User: What is the target, and where does the binder sit on it?

Model: It is an ACT domain-containing protein from an Acidobacteriota bacterium, possibly just one domain of it. The site spans strands, loops and helices, with many charged side chains around a small nonpolar patch. Structures and binding outcomes here are all computed, and none has been checked by experiment.

User: I'm starting from a 69-residue minibinder.

Target: MGRTVELTVQIENKPGTLASLSEAIGKAKVNILAFVADEVKGQSKVRLVTDNPAKAKKAIQGLNLQVSEEEVVAVTLKNKPGTLANAARKLGKAGININHGYCGAEEGSKKQLIVFSVSELKQAAKALK

Binder: SKVETELASEALSYASDLIEAGKITEEQKKEVMDSFYDILDANPNIPENTEELRKAFYGLAGEAIKRNQ

Structure prediction before any mutation:
Amino acid sequence: MGRTVELTVQIENKPGTLASLSEAIGKAKVNILAFVADEVKGQSKVRLVTDNPAKAKKAIQGLNLQVSEEEVVAVTLKNKPGTLANAARKLGKAGININHGYCGAEEGSKKQLIVFSVSELKQAAKALK
Amino acid sequence: SKVETELASEALSYASDLIEAGKITEEQKKEVMDSFYDILDANPNIPENTEELRKAFYGLAGEAIKRNQ
Repeated sequence: MGRTVELTVQIENKPGTLASLSEAIGKAKVNILAFVADEVKGQSKVRLVTDNPAKAKKAIQGLNLQVSEEEVVAVTLKNKPGTLANAARKLGKAGININHGYCGAEEGSKKQLIVFSVSELKQAAKALK
Repeated sequence: SKVETELASEALSYASDLIEAGKITEEQKKEVMDSFYDILDANPNIPENTEELRKAFYGLAGEAIKRNQ
């Protein structure tokens, strides 16, 4: 996968709100490849990597939600012990800070998508090739 | 930069639209995006050159479409 775009949106931290967000994106025919949601100051901060960030952003804005974009690195790693540690060590040896990260899933595969928000985008993409 | 992020988002979305329309393959999308990122990385004046960068992207995408015709 490599360099891609992450969307970030704040939603109410209560039952059903992630479902509503996800439904709007699905109605736009956009796949969510990875997500993470975390409680921050009473809100749910949702980060998404999709296959069509412009359509996803438009769908989110249609819910009257503010959405921001950030370039991130998404890599496909084998699902076995030590693969995340190897990738994270490569970034660390290159002096690259990981600001946040999360997992996605690859359909019918022994591989897993991993998303990294990093201090040095171009260098991280090279280090993880 | 915010402008680079917007260009990347537009390019990824357009390439995905081309796949949905049957114009290019997933392998071609990867090649086009890798080439476009190389162009972005080589361009020190991204905010001043956005129209030229968009034209370069559409050129890359157009070549991929032609290979399938």

How do they meet?

Model: The binder's first helix runs past target Val5, Asp51 to Lys55, and Glu69 to Glu71. Its second helix reaches target Arg3 and Lys122. Each variant is compared with the reference, the best design so far, and substitutions always name binder positions.

User: What's S16K likely to do to binding?

Model: Likely diminish it greatly. Ser16, on the first helix, hydrogen-bonds to the backbone of target Asp51 and rests against target Asn52. With lysine, no reliable binding pose emerges, perhaps because a long side chain cannot fit so near the target's backbone.

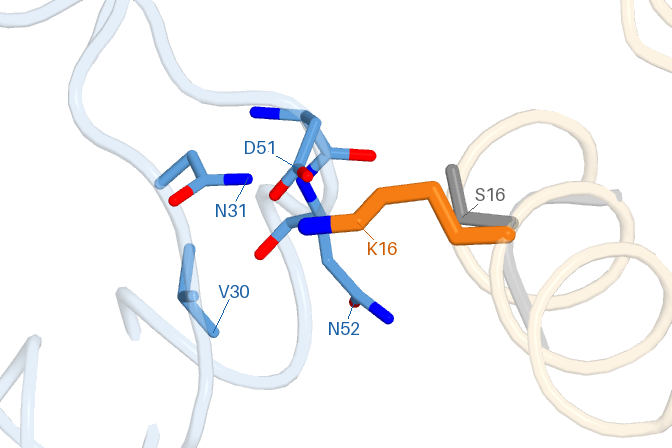
S16K overlaid on the reference pose near target Asp51 and Asn52, with the old side chain gray, the new one orange and target residues blue. In every panel, a dashed line is a polar contact in that particular model; only those that persist from model to model count as bonds in the text.

User: Is binding to the target preserved in the E20R variant?

Model: Preserved and improved, the prediction says. One turn along from Ser16, Glu20 forms a salt bridge with target Lys55. Arginine instead pairs with target Asp51 and hydrogen-bonds to the backbone of target Lys29, so its reach and positive charge seem to find better partners. This becomes the reference.

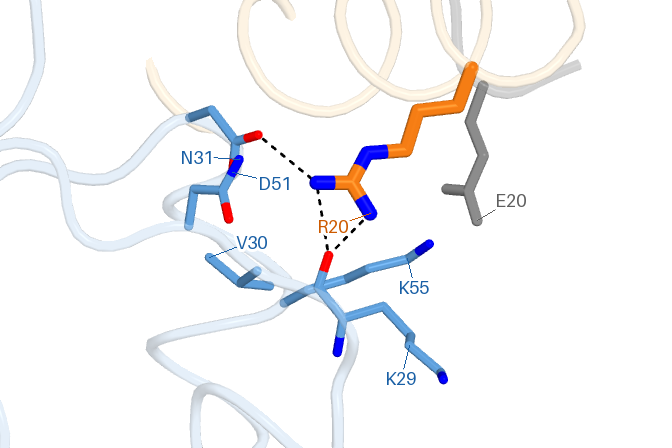
E20R with target Lys29, Asp51 and Lys55.

User: Would ordering S9A/S13D give me a better binder than I have now?

Model: Yes, a better predicted binder. Ala9 gives up serine's hydrogen bond to target Glu69 but adds target Ala54 to its contacts with Val5 and Pro53, a patch suited to a methyl group. Asp13 trades serine's hydrogen bond to target Asn52 for one to the Lys55 backbone, keeping the one to Ala54. Binder Glu6 also gains a salt bridge with target Lys57. Neither substitution can be credited alone, and both carry forward.

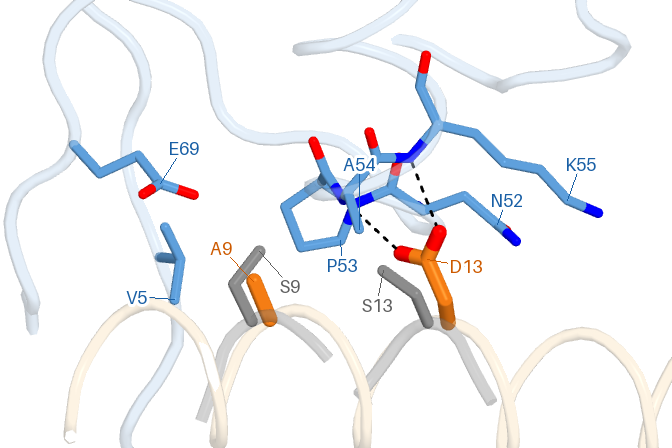
S9A/S13D with target Val5, Asn52 to Lys55, and Glu69.

User: Does S16R/Y37Q cost us anything in binding?

Model: Yes, much of the predicted binding is lost, with no dependable pose. In the reference, Ser16 bonds to the target Asp51 backbone, while Tyr37 on the second helix lies against target Arg3 and bonds to its backbone. Arginine may crowd the first spot and glutamine underfill the second, but their effects can't be separated.

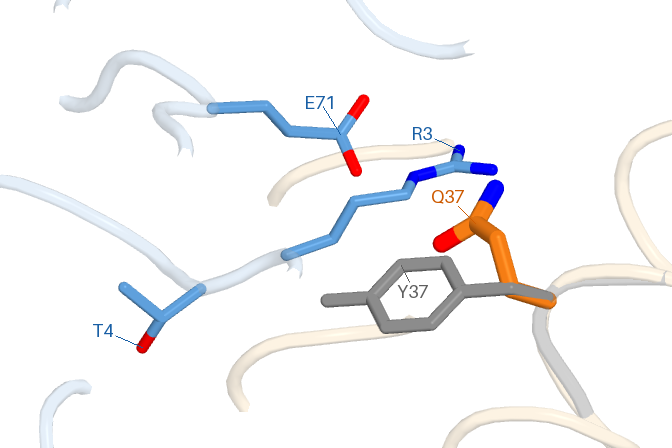
Y37Q overlaid on the reference pose near target Arg3, Thr4 and Glu71.

User: Suppose E4L were present. Would this become a poorer binder?

Model: Yes, it is expected to be poorer. Glu4, early in the first helix, pairs with target Arg3, though it also sits near the negative Glu71. Leucine makes no lasting contact, suggesting that the salt bridge outweighs the repulsion.

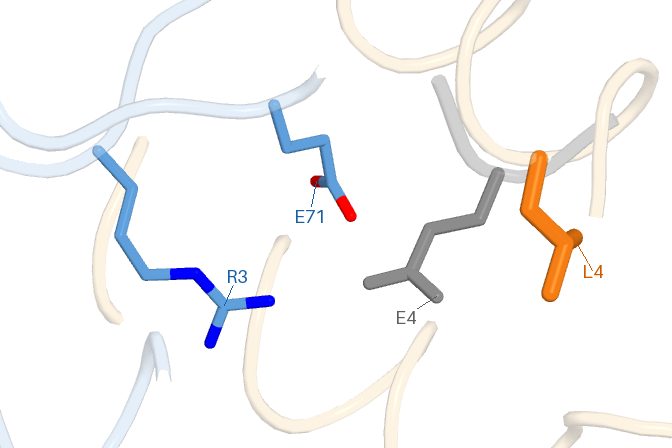
E4L with target Arg3 and Glu71.

User: Does E6R make this binder stickier?

Model: No, about equally sticky in the model. Glu6 is attracted to target Lys57 but lies near the like-charged Glu69. Arginine engages neither steadily, while binder Asp41 gains a salt bridge with target Lys122. These changes may cancel, and Glu6 stays.

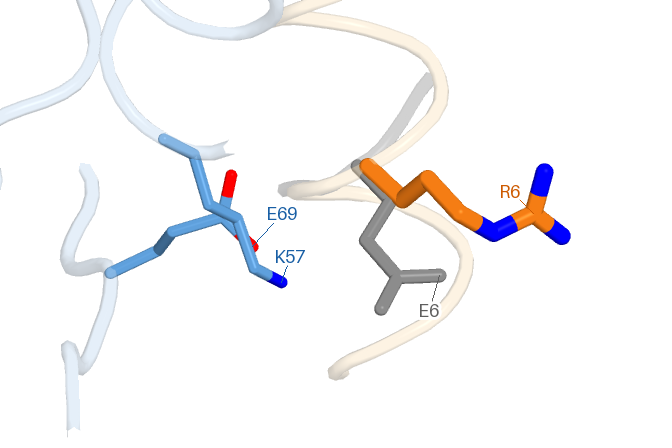
E6R with target Lys57 and Glu69.

User: What's A9P/R20Q likely to do to binding?

Model: Likely diminish it sharply, leaving no credible pose. Proline could distort the first helix where Ala9 meets target Val5, Pro53 and Ala54. Glutamine lacks the charge Arg20 uses to pair with target Asp51. Either or both could be responsible.

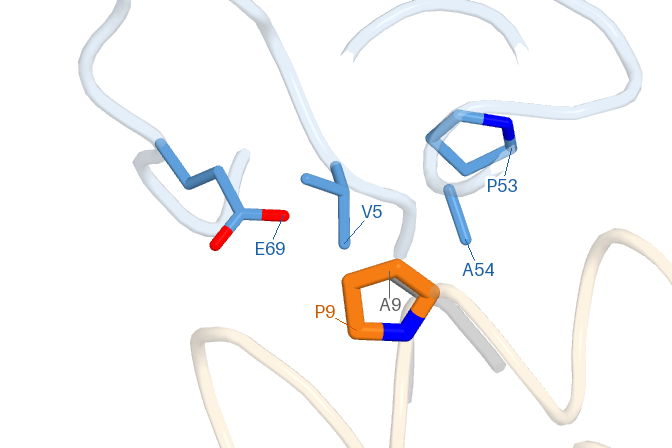
A9P overlaid on the reference pose near target Val5, Pro53 and Ala54.

User: Is binding preserved in the L12I variant?

Model: Preserved and improved, as modelled. Leu12, midway along the first helix, touches target Thr4, Val5 and Pro53. Isoleucine keeps only Thr4 and Pro53, and binder Arg20 loses its bond to the target Lys29 backbone. The contacts don't explain the gain, though the branched shape may fit better. This is the new reference.

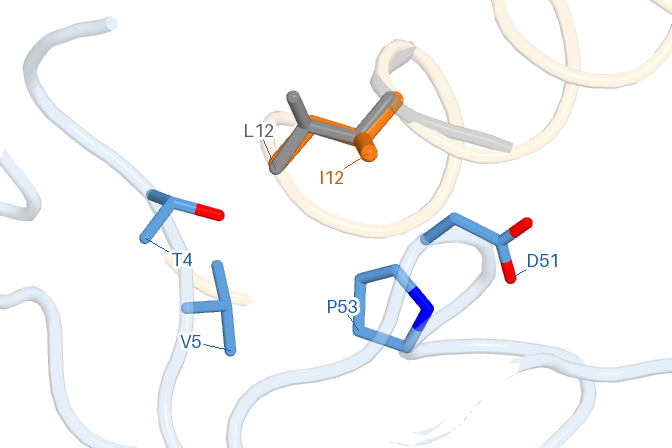
L12I with target Thr4, Val5 and Pro53.

User: Would ordering T5V/S16K give me a better binder?

Model: No, a far worse one is predicted. Binder Thr5 lies against target Val5 and Glu69 to Glu71, whereas valine only grazes target Val5. Lys16 finds no stable partner in place of the Asp51 backbone, the binder shifts, and its Asp17 loses a hydrogen bond to target Asn52. Lysine is the likelier cause, given its earlier effect alone.

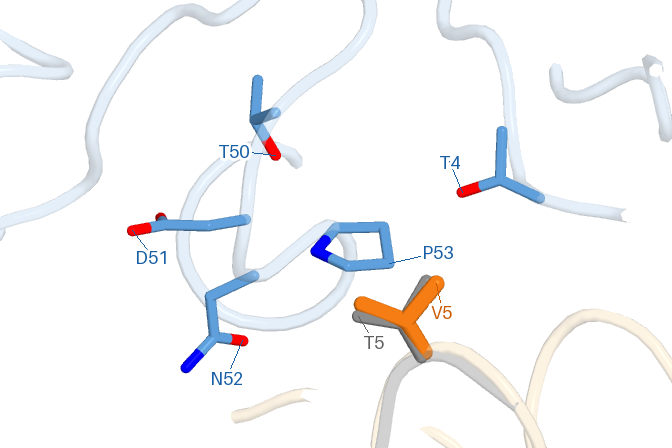
T5V with the earlier binder overlaid on the variant's pose, near target Thr4 and Thr50 to Pro53.

User: Does S16K/Y37W cost us anything?

Model: Yes, a large loss of binding is predicted. No trustworthy pose remains to show what replaces the bonds from Ser16 and Tyr37 to target Asp51 and Arg3. Lys16 could account for this by itself, so it says little about tryptophan.

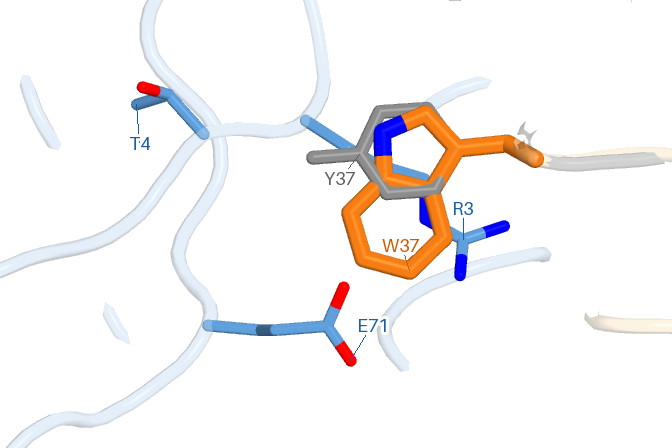
Y37W overlaid on the reference pose near target Arg3, Thr4 and Glu71.

User: Suppose Y37E were present. Would this become a poorer binder?

Model: Yes, much poorer by prediction. Glutamate still touches target Arg3 but loses tyrosine's hydrogen bond to its backbone, and no salt bridge forms. Opposite charge apparently cannot replace a broad ring with a hydrogen-bond donor.

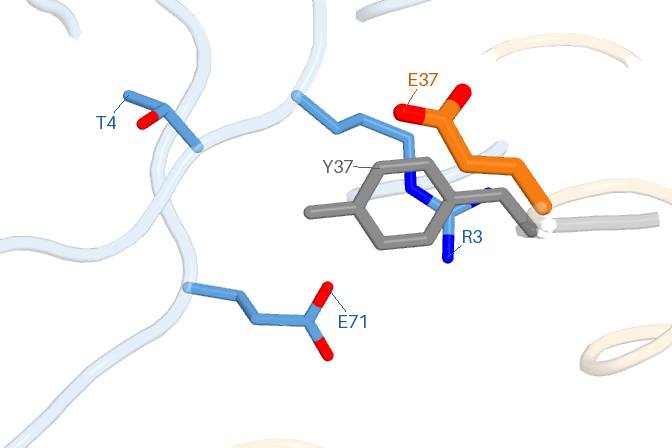
Y37E with target Arg3, Thr4 and Glu71.

User: Does E26K/Y37W make this binder stickier?

Model: No, its computed stickiness is about the same. On the second helix, Lys26 pairs with target Glu107, where glutamate had no regular partner. Trp37 keeps the Arg3 contact and backbone bond, and extends to target Thr4 and Glu71. The added contacts bring no clear benefit, so neither substitution is kept.

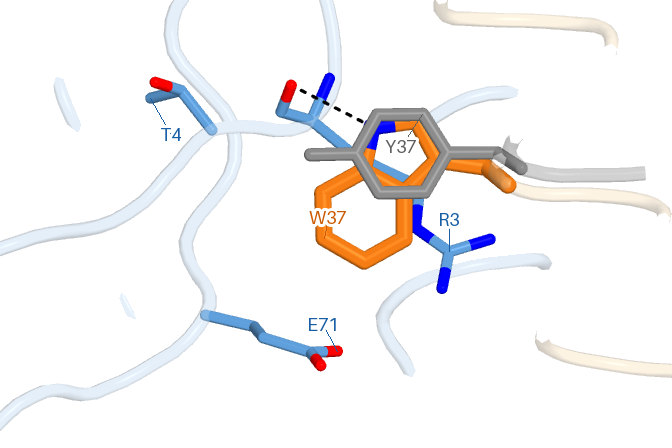
Y37W with target Arg3, Thr4 and Glu71.

User: What's T5V/Y37W likely to do to binding?

Model: Likely nothing. Valine, shaped much like threonine, keeps contact with target Val5, Glu69 and Glu70 but leaves Glu71. Trp37 reaches that glutamate and again holds target Arg3, probably because it too is aromatic and can donate a hydrogen bond. The reference stands.

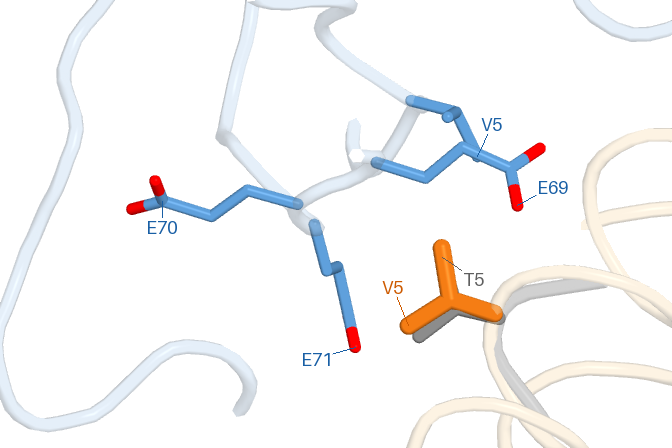
T5V with target Val5 and Glu69 to Glu71.

User: Is binding preserved in the T5V/E51D variant?

Model: Yes, predicted binding is essentially preserved. Valine retains threonine's contacts except target Glu70, so the hydroxyl seems dispensable. Binder position 51, on the third helix, makes no persistent contact with either acid. Binder Arg20 regains its bond to the target Lys29 backbone, but the reference is unchanged.

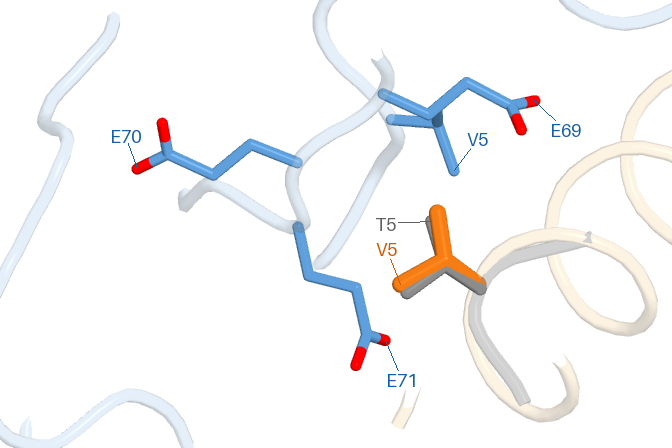
T5V with target Val5 and Glu69 to Glu71.

User: Would ordering S16N give me a better binder?

Model: No, a worse one is expected. Asparagine keeps serine's hydrogen bond to the target Asp51 backbone, and binder Arg20 even escapes the nearby positive charge of target Lys55. The contacts don't account for the drop, but it fits the idea that position 16 has little spare room.

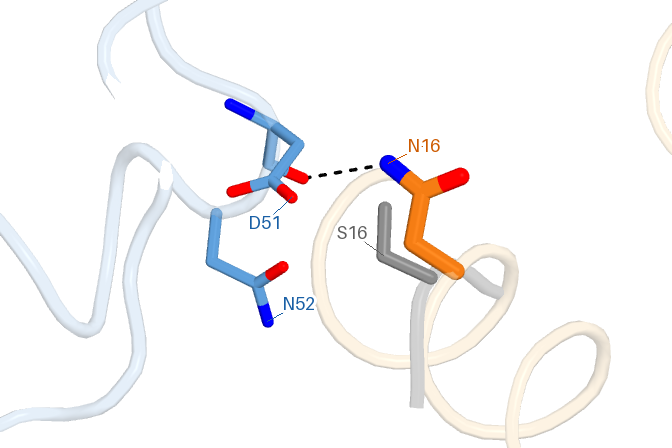
S16N with target Asp51 and Asn52.

User: Does D13N cost us anything?

Model: Yes, modelled binding falls steeply. Asp13 hydrogen-bonds to the backbone of target Ala54 and Lys55, whereas asparagine loses both bonds and makes one to target Asn52. Binder Glu6, Ala9 and Arg20 also lose their links to target Lys57, Ala54 and Asn52, respectively. A carboxylate probably suits the backbone NH groups at this helix start better than a neutral amide does.

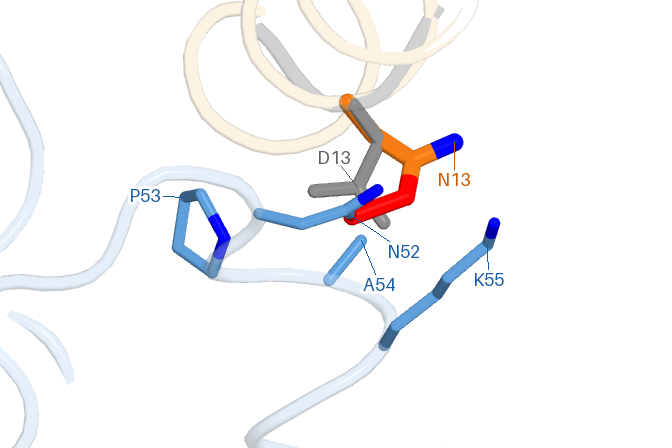
D13N with target Asn52, Pro53, Ala54 and Lys55.

User: Which design comes out best overall?

Model: The one carrying S9A/L12I/S13D/E20R. Its predicted binding is far better than the starting design's, and its interface is modelled with confidence.

Final binder: SKVETELAAEAIDYASDLIRAGKITEEQKKEVMDSFYDILDANPNIPENTEELRKAFYGLAGEAIKRNQ

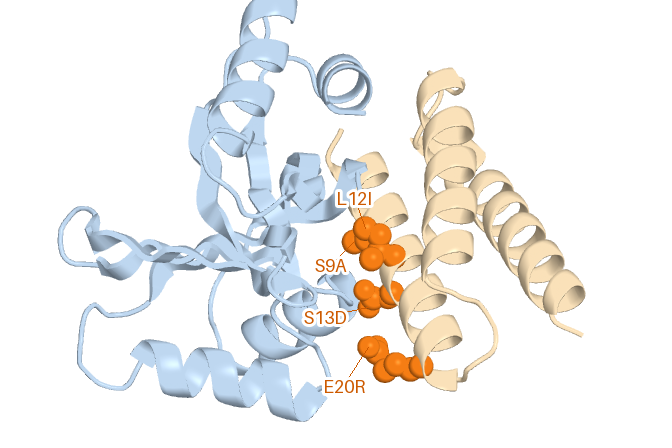
The final complex, with the target pale blue, the binder pale orange and side chains that differ from the start as orange spheres.

User: So what does this target want from a binder?

Model: The predictions favor a first helix fitted closely to target Asp51 through Lys55. That means aspartate at binder position 13 for the Ala54 and Lys55 backbone, a small serine at 16 for the Asp51 backbone, and arginine at 20 for the Asp51 side chain. Binder Asp17 adds bonds to target Asn52 and Lys55. Ala9 and Ile12 cover the patch around target Pro53, although alanine's own contribution is not isolated.

On the second helix, they favor tyrosine at 37 against target Arg3, with binder Asp41 pairing with the same arginine. Tryptophan at 37 and valine at 5 appear tolerated, and binder positions 6, 26 and 51 seem permissive. Glutamate beats leucine at 4, though its salt bridge is absent from the final model.

The predictions argue against enlarging Ser16, replacing Asp13 with asparagine, putting glutamate at 37, or combining proline at 9 with glutamine at 20.